Interviewer: The target is the putative bacterial metal-dependent hydrolase YfiT: MNPYLARIIALLGKDDPLASLAATPQRLEELLPRLEPDRSYAPGKWTAREILCHLADTELAMGFRFRQILAQDNHTVQPFDQDAWAARYGGLPMRLAFETFEALRAWNLALLRGLSEEDLERTCYHPEREEWESLRLLVRFLAGHDLNHLGQLEVIASQSARG

The starting nanobody, numbered sequentially along its chain, is: EVQLVESGGGVVQPGGSLRLSCAASGFTISDNFMSWVRQAPGKGPEWVSSILGAGSRKLYADSVKGRFTISRDNSKNTLYLQMNSLRPEDTALYYCAKEDDDLGEIEYSSQGTLVTVSS

The two are predicted to dock like this:
Amino acid sequence: MNPYLARIIALLGKDDPLASLAATPQRLEELLPRLEPDRSYAPGKWTAREILCHLADTELAMGFRFRQILAQDNHTVQPFDQDAWAARYGGLPMRLAFETFEALRAWNLALLRGLSEEDLERTCYHPEREEWESLRLLVRFLAGHDLNHLGQLEVIASQSARG
Amino acid sequence: EVQLVESGGGVVQPGGSLRLSCAASGFTISDNFMSWVRQAPGKGPEWVSSILGAGSRKLYADSVKGRFTISRDNSKNTLYLQMNSLRPEDTALYYCAKEDDDLGEIEYSSQGTLVTVSS
Repeated sequence: MNPYLARIIALLGKDDPLASLAATPQRLEELLPRLEPDRSYAPGKWTAREILCHLADTELAMGFRFRQILAQDNHTVQPFDQDAWAARYGGLPMRLAFETFEALRAWNLALLRGLSEEDLERTCYHPEREEWESLRLLVRFLAGHDLNHLGQLEVIASQSARG
Repeated sequence: EVQLVESGGGVVQPGGSLRLSCAASGFTISDNFMSWVRQAPGKGPEWVSSILGAGSRKLYADSVKGRFTISRDNSKNTLYLQMNSLRPEDTALYYCAKEDDDLGEIEYSSQGTLVTVSS
């Protein structure tokens, strides 16, 4: 398994991925009033605005990927350049990013909750990681990805509360 | 630019201990997600442990949990891996890595440090 995937999935641990995915929107909504938009969790890292925009865009990209895997045998995913996408986030409203994420997450969860075990075993090829990845693996990765960015936003929120 | 230099590898008997070090330059270790990754002969890379810069949370692969401890010394900009109760299956080339935590990109050291566990 790719080491980055392994680290992200380790954040989820033994927790149910669908329950974790379902919990993220409420957690983000609770954090949002405490987030200074242009503050980052460490020098040179993404700001709260960029992280929320990234979460929305990742949900968009992953939602498409889930559907492609379900619709096409032997699907090869199209990777996306997250840094190049983030270059366009300056000035975007955090509230809109959150609402976009929330709506897309709800739509994706409606899809995911209806899947069979056979569906979850369907695979795609990731050309940059040079490996076949199951839909089950990707769902677990997305849950861990939520937890990774929630941790960053929690740091920013704690800093904003002090200032 | 970014440089990562490991040391502390060697030959050790099963049950023994080693401490690996990774001196970093060109960035601040405490501002980044830092990882240890190992590669056994004939195998792909295996994630071992990470320390998360934002909150100092430590994560371990199940295969090493309870035996290995990741840490850092911010004043020396150095990452550590304390390896206890070593087993033959821990034999590998160990790399430290700087992770771009949002992009999924891992920047490995070029050399690594070899750990051999044999009787």

Designer: All structures and binding outcomes here are computed, not measured.

Interviewer: Binder Arg57 grazes target Leu11, while Asp101 bonds with target Tyr41, Lys45 and Gln152. Are glycine in place of Arg57 and tyrosine in place of Asp101 bad news?

Designer: Yes, predicted binding is far worse. Tyr101 only rests against Tyr41. Losing the hydrogen bonds and the Lys45 salt bridge probably hurts, though neither substitution is isolated.

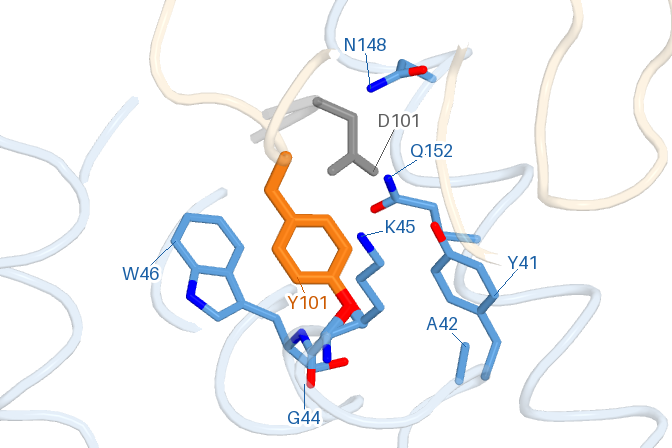
Tyrosine (orange) in place of Asp101 (gray), near target Tyr41, Lys45 and Gln152 (blue). In every panel, a dashed line is a polar contact in that particular model; only those that persist from model to model count as bonds in the text.

Interviewer: Gly104 brushes target Tyr4, and Glu105 has no steady partner. Do glutamate in place of Gly104 and arginine in place of Glu105 help, or are they liabilities?

Designer: They improve predicted binding and become the baseline. Glu104 meets target Tyr4 and Gln82 and hydrogen-bonds to His54 and His145, which plausibly suit a carboxylate. Arg105 only skims Tyr4.

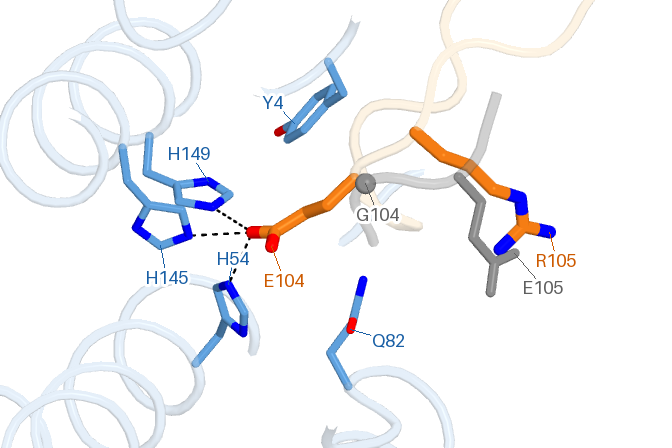
Glutamate and arginine in place of Gly104 and Glu105, near target His54 and His145.

Interviewer: Asp102 contacts target Lys45 and Trp46. Serine in place of Asp102, lysine in place of the loosely engaged Arg105: keep or toss?

Designer: Either; computed binding is similar, so the baseline stays. Ser102 keeps Trp46 and hydrogen-bonds to target Asp83, suggesting its charge is dispensable.

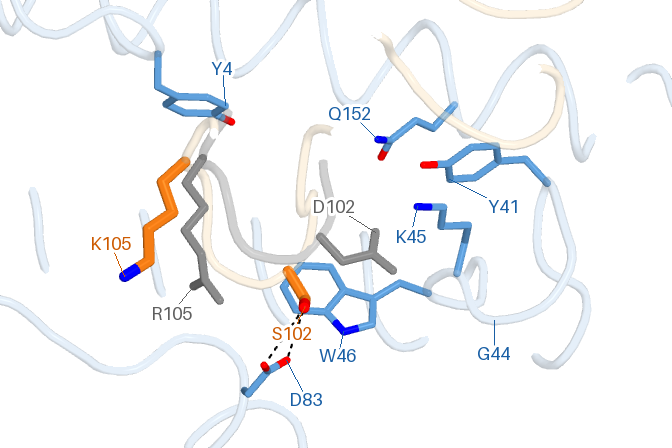
Serine and lysine in place of Asp102 and Arg105, near target Trp46 and Asp83.

Interviewer: Asp100 grazes target Lys45, and Asp101 now bonds with target Arg7 and Gln152. Are phenylalanine in place of Asp100 and leucine in place of Asp101 an upgrade?

Designer: No, a large predicted downgrade. Leu101 lies against target Tyr41 and Gln152 but cannot form a salt bridge, again suggesting this acid matters.

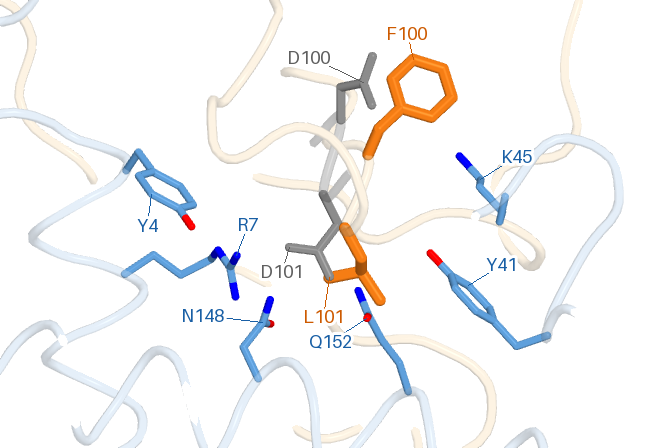
Phenylalanine and leucine in place of Asp100 and Asp101, near target Arg7 and Tyr41.

Interviewer: Asn32 brushes target Lys45, and Glu104 holds the target histidines. Do glutamine in place of Asn32 and phenylalanine in place of Glu104 improve binding?

Designer: No, modelled binding worsens. Phe104 touches target Tyr4, Gln82 and His145, but the histidine hydrogen bonds vanish, a likely cost.

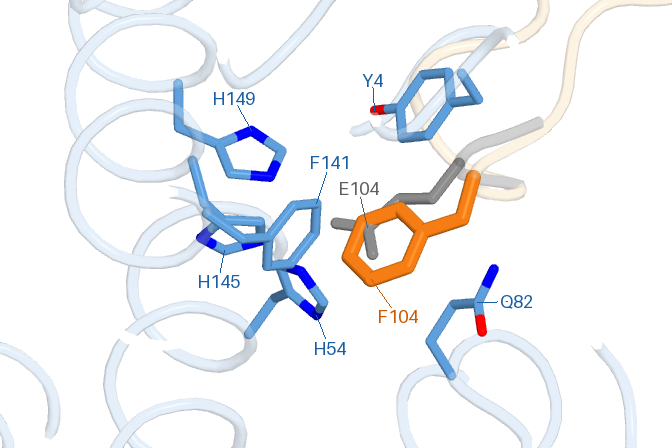
Phenylalanine in place of Glu104, near target His54 and His145.

Interviewer: Ser50 touches target Arg7, and Asp102 meets target Lys45 and Trp46. Are glutamate in place of Ser50 and tyrosine in place of Asp102 bad news?

Designer: Yes, the prediction is far worse. No reliable bound arrangement emerges, so contacts cannot explain it.

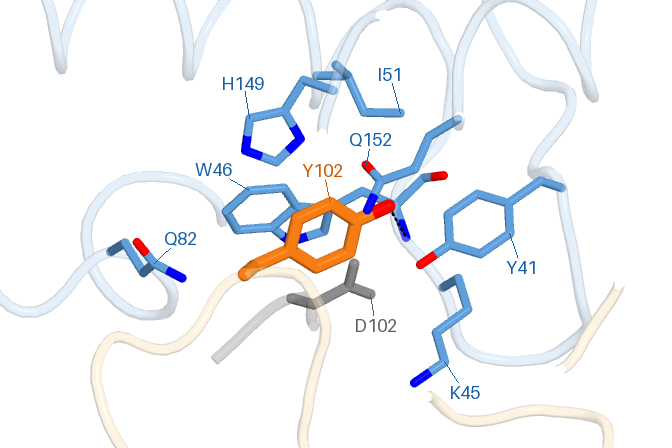
Tyrosine in place of Asp102, near target Lys45 and Trp46.

Interviewer: Ala54 skims target Val155, while Glu104 bonds to the histidines. Do threonine in place of Ala54 and tyrosine in place of Glu104 help or hinder?

Designer: They are a predicted liability. Thr54 has no steady partner. Tyr104 hydrogen-bonds to target His54 and His149, so such bonds alone seem insufficient; glutamate's charge or size may matter.

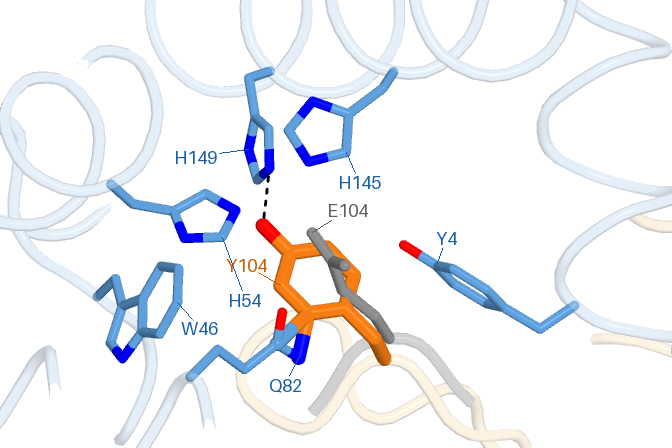
Tyrosine in place of Glu104, near target His54 and His149.

Interviewer: Ile106 sits against target Pro3 and Tyr4. Leucine in place of both Ile106 and the histidine-bound Glu104: keep or toss?

Designer: Toss; expected binding worsens. Leu104 shifts to target Ile8 and Asn148, and Leu106 loses steady contact, suggesting the loop has lost its anchor.

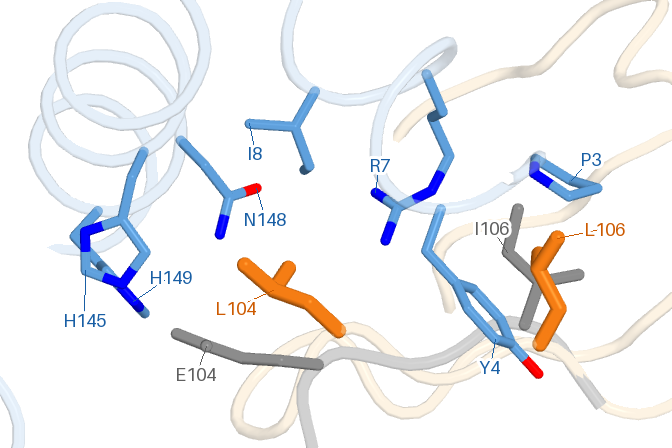
Leucines in place of Glu104 and Ile106, near target Tyr4, Ile8 and Asn148.

Interviewer: Asp102 contacts target Lys45 and Trp46, and Leu103 touches target Asp83. Are serine in place of Asp102 and glycine in place of Leu103 an upgrade?

Designer: Yes, a predicted upgrade, and the new baseline. Gly103's backbone hydrogen-bonds to target Arg7, Asn148 and Gln152, and Ser102 bonds to target Gln82 and Gln152. Serine appeared earlier in a neutral variant, so glycine's flexibility may be what lets the loop settle.

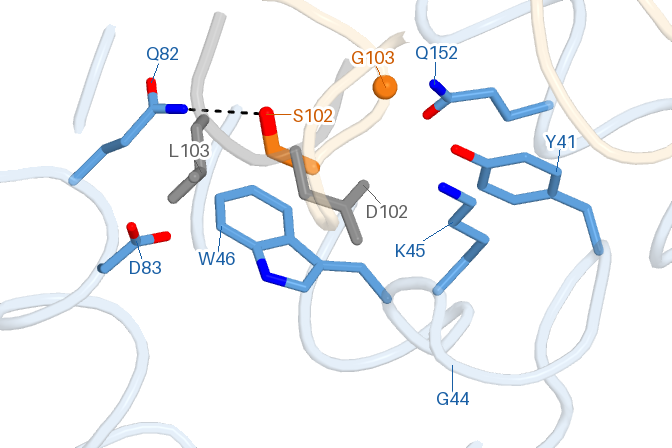
Serine and glycine in place of Asp102 and Leu103, near target Trp46, Gln82 and Gln152.

Interviewer: Asn32 now hydrogen-bonds to target Lys45, and Tyr108 grazes target Pro3. Do serine in place of Asn32 and glutamate in place of Tyr108 improve binding?

Designer: No, computed binding is much worse. Ser32 keeps the bond, while Glu108 has no steady contact. Binder Asp100 approaches target Asp83, possibly adding repulsion, but the cause is unclear.

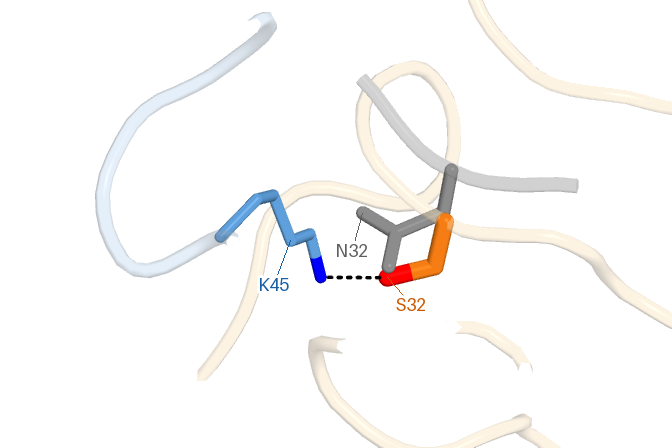
Serine in place of Asn32, near target Lys45.

Interviewer: Phe33 leans on target Arg7, and Glu99 now bonds with target Tyr41 and Lys45. Are leucine in place of Phe33 and aspartate in place of Glu99 bad news?

Designer: Yes, predicted binding falls. Leu33 retains Arg7. Asp99 keeps the Lys45 salt bridge but loses Tyr41, perhaps through its shorter reach.

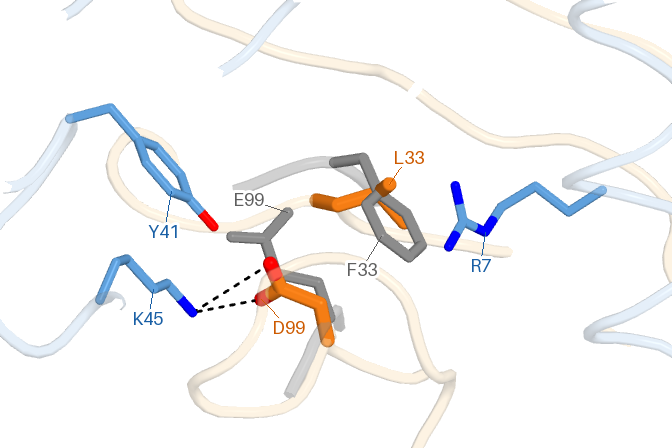
Leucine and aspartate in place of Phe33 and Glu99, near target Arg7, Tyr41 and Lys45.

Interviewer: Ser30 has no steady partner, and Phe33 touches target Arg7. Do glutamate in place of Ser30 and threonine in place of Phe33 help or hinder?

Designer: They improve modelled binding and become the baseline. Thr33 keeps Arg7, and Glu30 stays unengaged. Binder Leu52 gains target Arg7, and binder Ala54 gains target Tyr41 and Gln152, perhaps because removing the ring makes room.

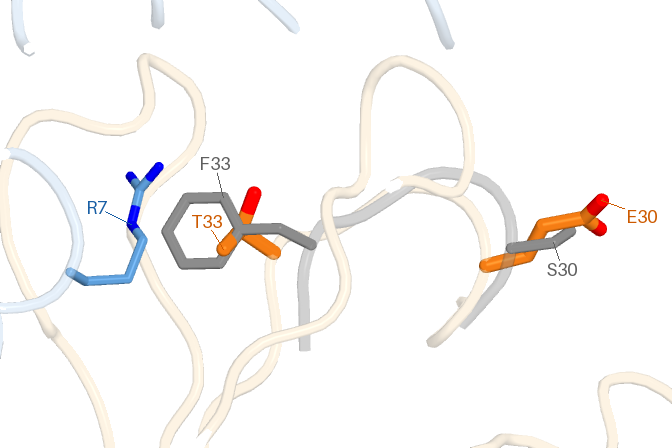
Glutamate and threonine in place of Ser30 and Phe33, with target Arg7.

Interviewer: Leu59 touches target Leu11, and Glu104 now bonds to target His54, His145 and His149. Tryptophan in place of Leu59, leucine in place of Glu104: keep or toss?

Designer: Toss; predicted binding drops sharply. Trp59 adds target Ala10, but Leu104's side chain cannot hydrogen-bond to the histidines, probably the main loss.

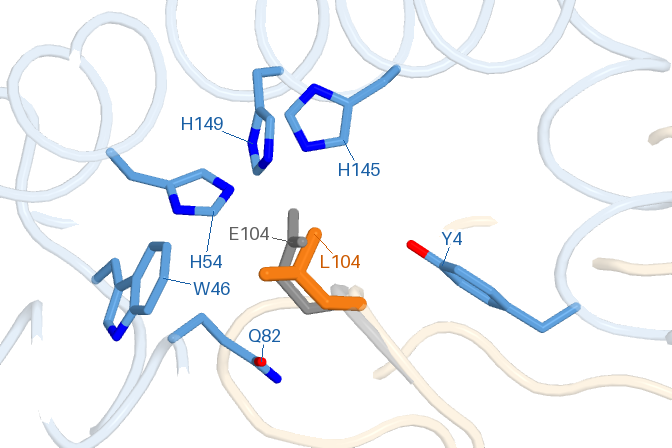
Leucine in place of Glu104, near target His54, His145 and His149.

Interviewer: Glu99 now salt-bridges target Arg7, and Ser102 contacts target Trp46 and Gln152. Are leucine in place of Glu99 and valine in place of Ser102 an upgrade?

Designer: No, a computed downgrade. Val102 preserves serine's contacts, whereas Leu99 touches Arg7 without pairing charges, the likelier cause.

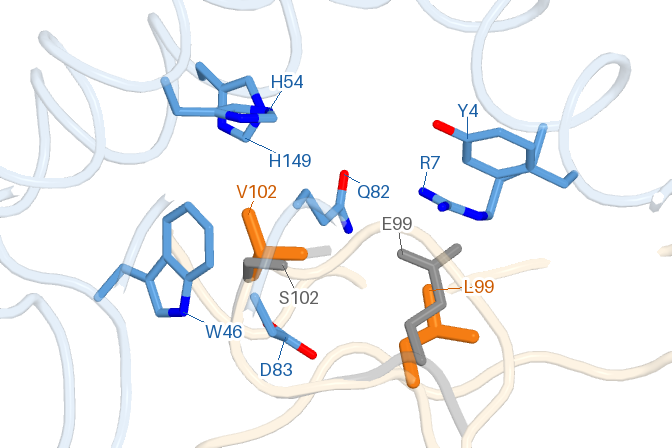
Leucine and valine in place of Glu99 and Ser102, near target Arg7 and Trp46.

Interviewer: Gly53 brushes target Tyr41, and Ile106 rests on target Tyr4. Do valine in place of Gly53 and phenylalanine in place of Ile106 improve binding?

Designer: No, the prediction is roughly neutral, so the baseline stays. Val53 settles against Tyr41 and Phe106 adds target Pro3, but binder Ala54 loses its previous partners, possibly offsetting this.

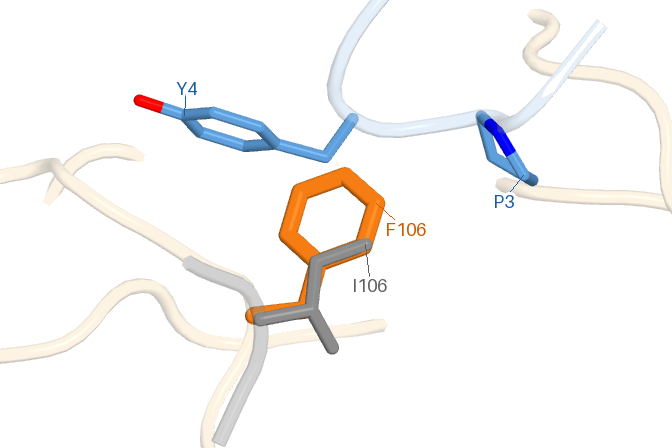
Phenylalanine in place of Ile106, near target Pro3 and Tyr4.

Interviewer: Ala54 touches target Tyr41 and Gln152, and Arg105 now salt-bridges target Asp83. Are glycine in place of Ala54 and lysine in place of Arg105 bad news?

Designer: No, neither good nor bad for predicted binding, and the baseline stands. Both new residues only graze the target, suggesting those contacts contribute little.

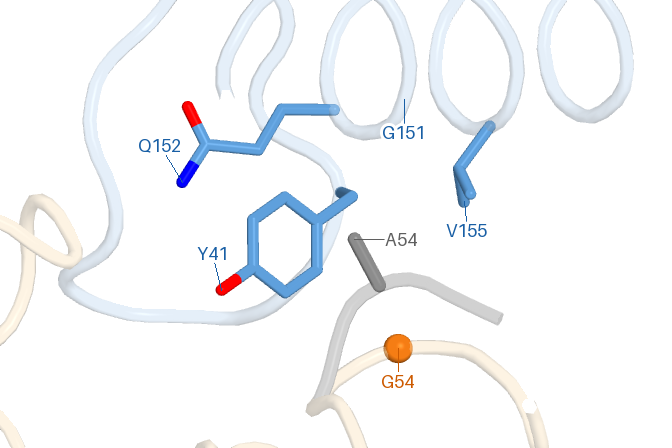
Glycine in place of Ala54, near target Tyr41 and Gln152.

Interviewer: Gly53 skims target Tyr41, and Ile106 meets target Tyr4. Do alanine in place of Gly53 and leucine in place of Ile106 help or hinder?

Designer: They are a predicted liability. Leu106 adds target Pro3, while binder Leu52 loses target Arg7 and binder Ala54 shifts to target Val155. The contacts do not clearly explain why bulkier residues were tolerated.

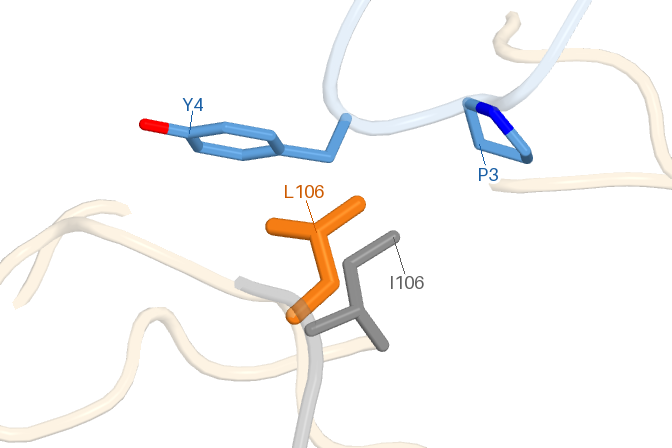
Leucine in place of Ile106, near target Pro3 and Tyr4.

Interviewer: Which variant is best overall?

Designer: The one carrying Glu30, Thr33, Ser102, Gly103, Glu104 and Arg105, predicted to bind far better than the start: EVQLVESGGGVVQPGGSLRLSCAASGFTIEDNTMSWVRQAPGKGPEWVSSILGAGSRKLYADSVKGRFTISRDNSKNTLYLQMNSLRPEDTALYYCAKEDDSGERIEYSSQGTLVTVSS

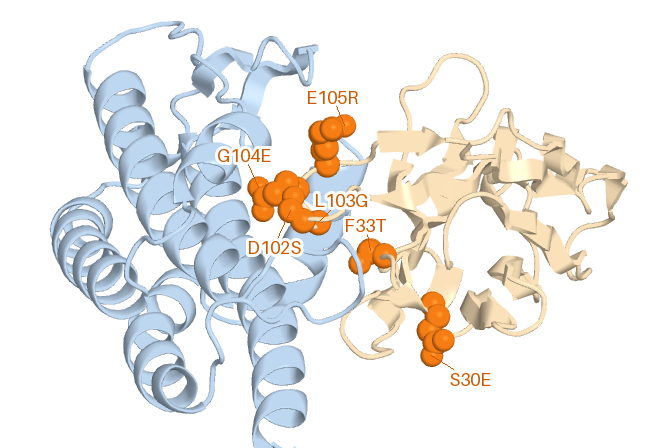
The final complex, with the target pale blue, the binder pale orange and substituted side chains as orange spheres.

Interviewer: What does this target want from a binder?

Designer: The predictions favor glutamate at binder position 104, facing target His54, His145 and His149, plus Glu99 and Asp101 to pair with target Arg7 and Lys45. They favor small residues at 102 and 103, whose backbones reach target Gln152 and Asn148, and threonine at 33, alongside Glu30. Binder Val37, Pro45, Trp47 and Leu59 supply nonpolar packing along the target helix from Pro3 to Leu11, with binder Ile106 against target Tyr4.

They disfavor aromatic or nonpolar replacements for those acids, shortening Glu99, and the pairings of Glu50 with Tyr102 and Ser32 with Glu108. Because substitutions come in pairs, each single-position preference remains an inference.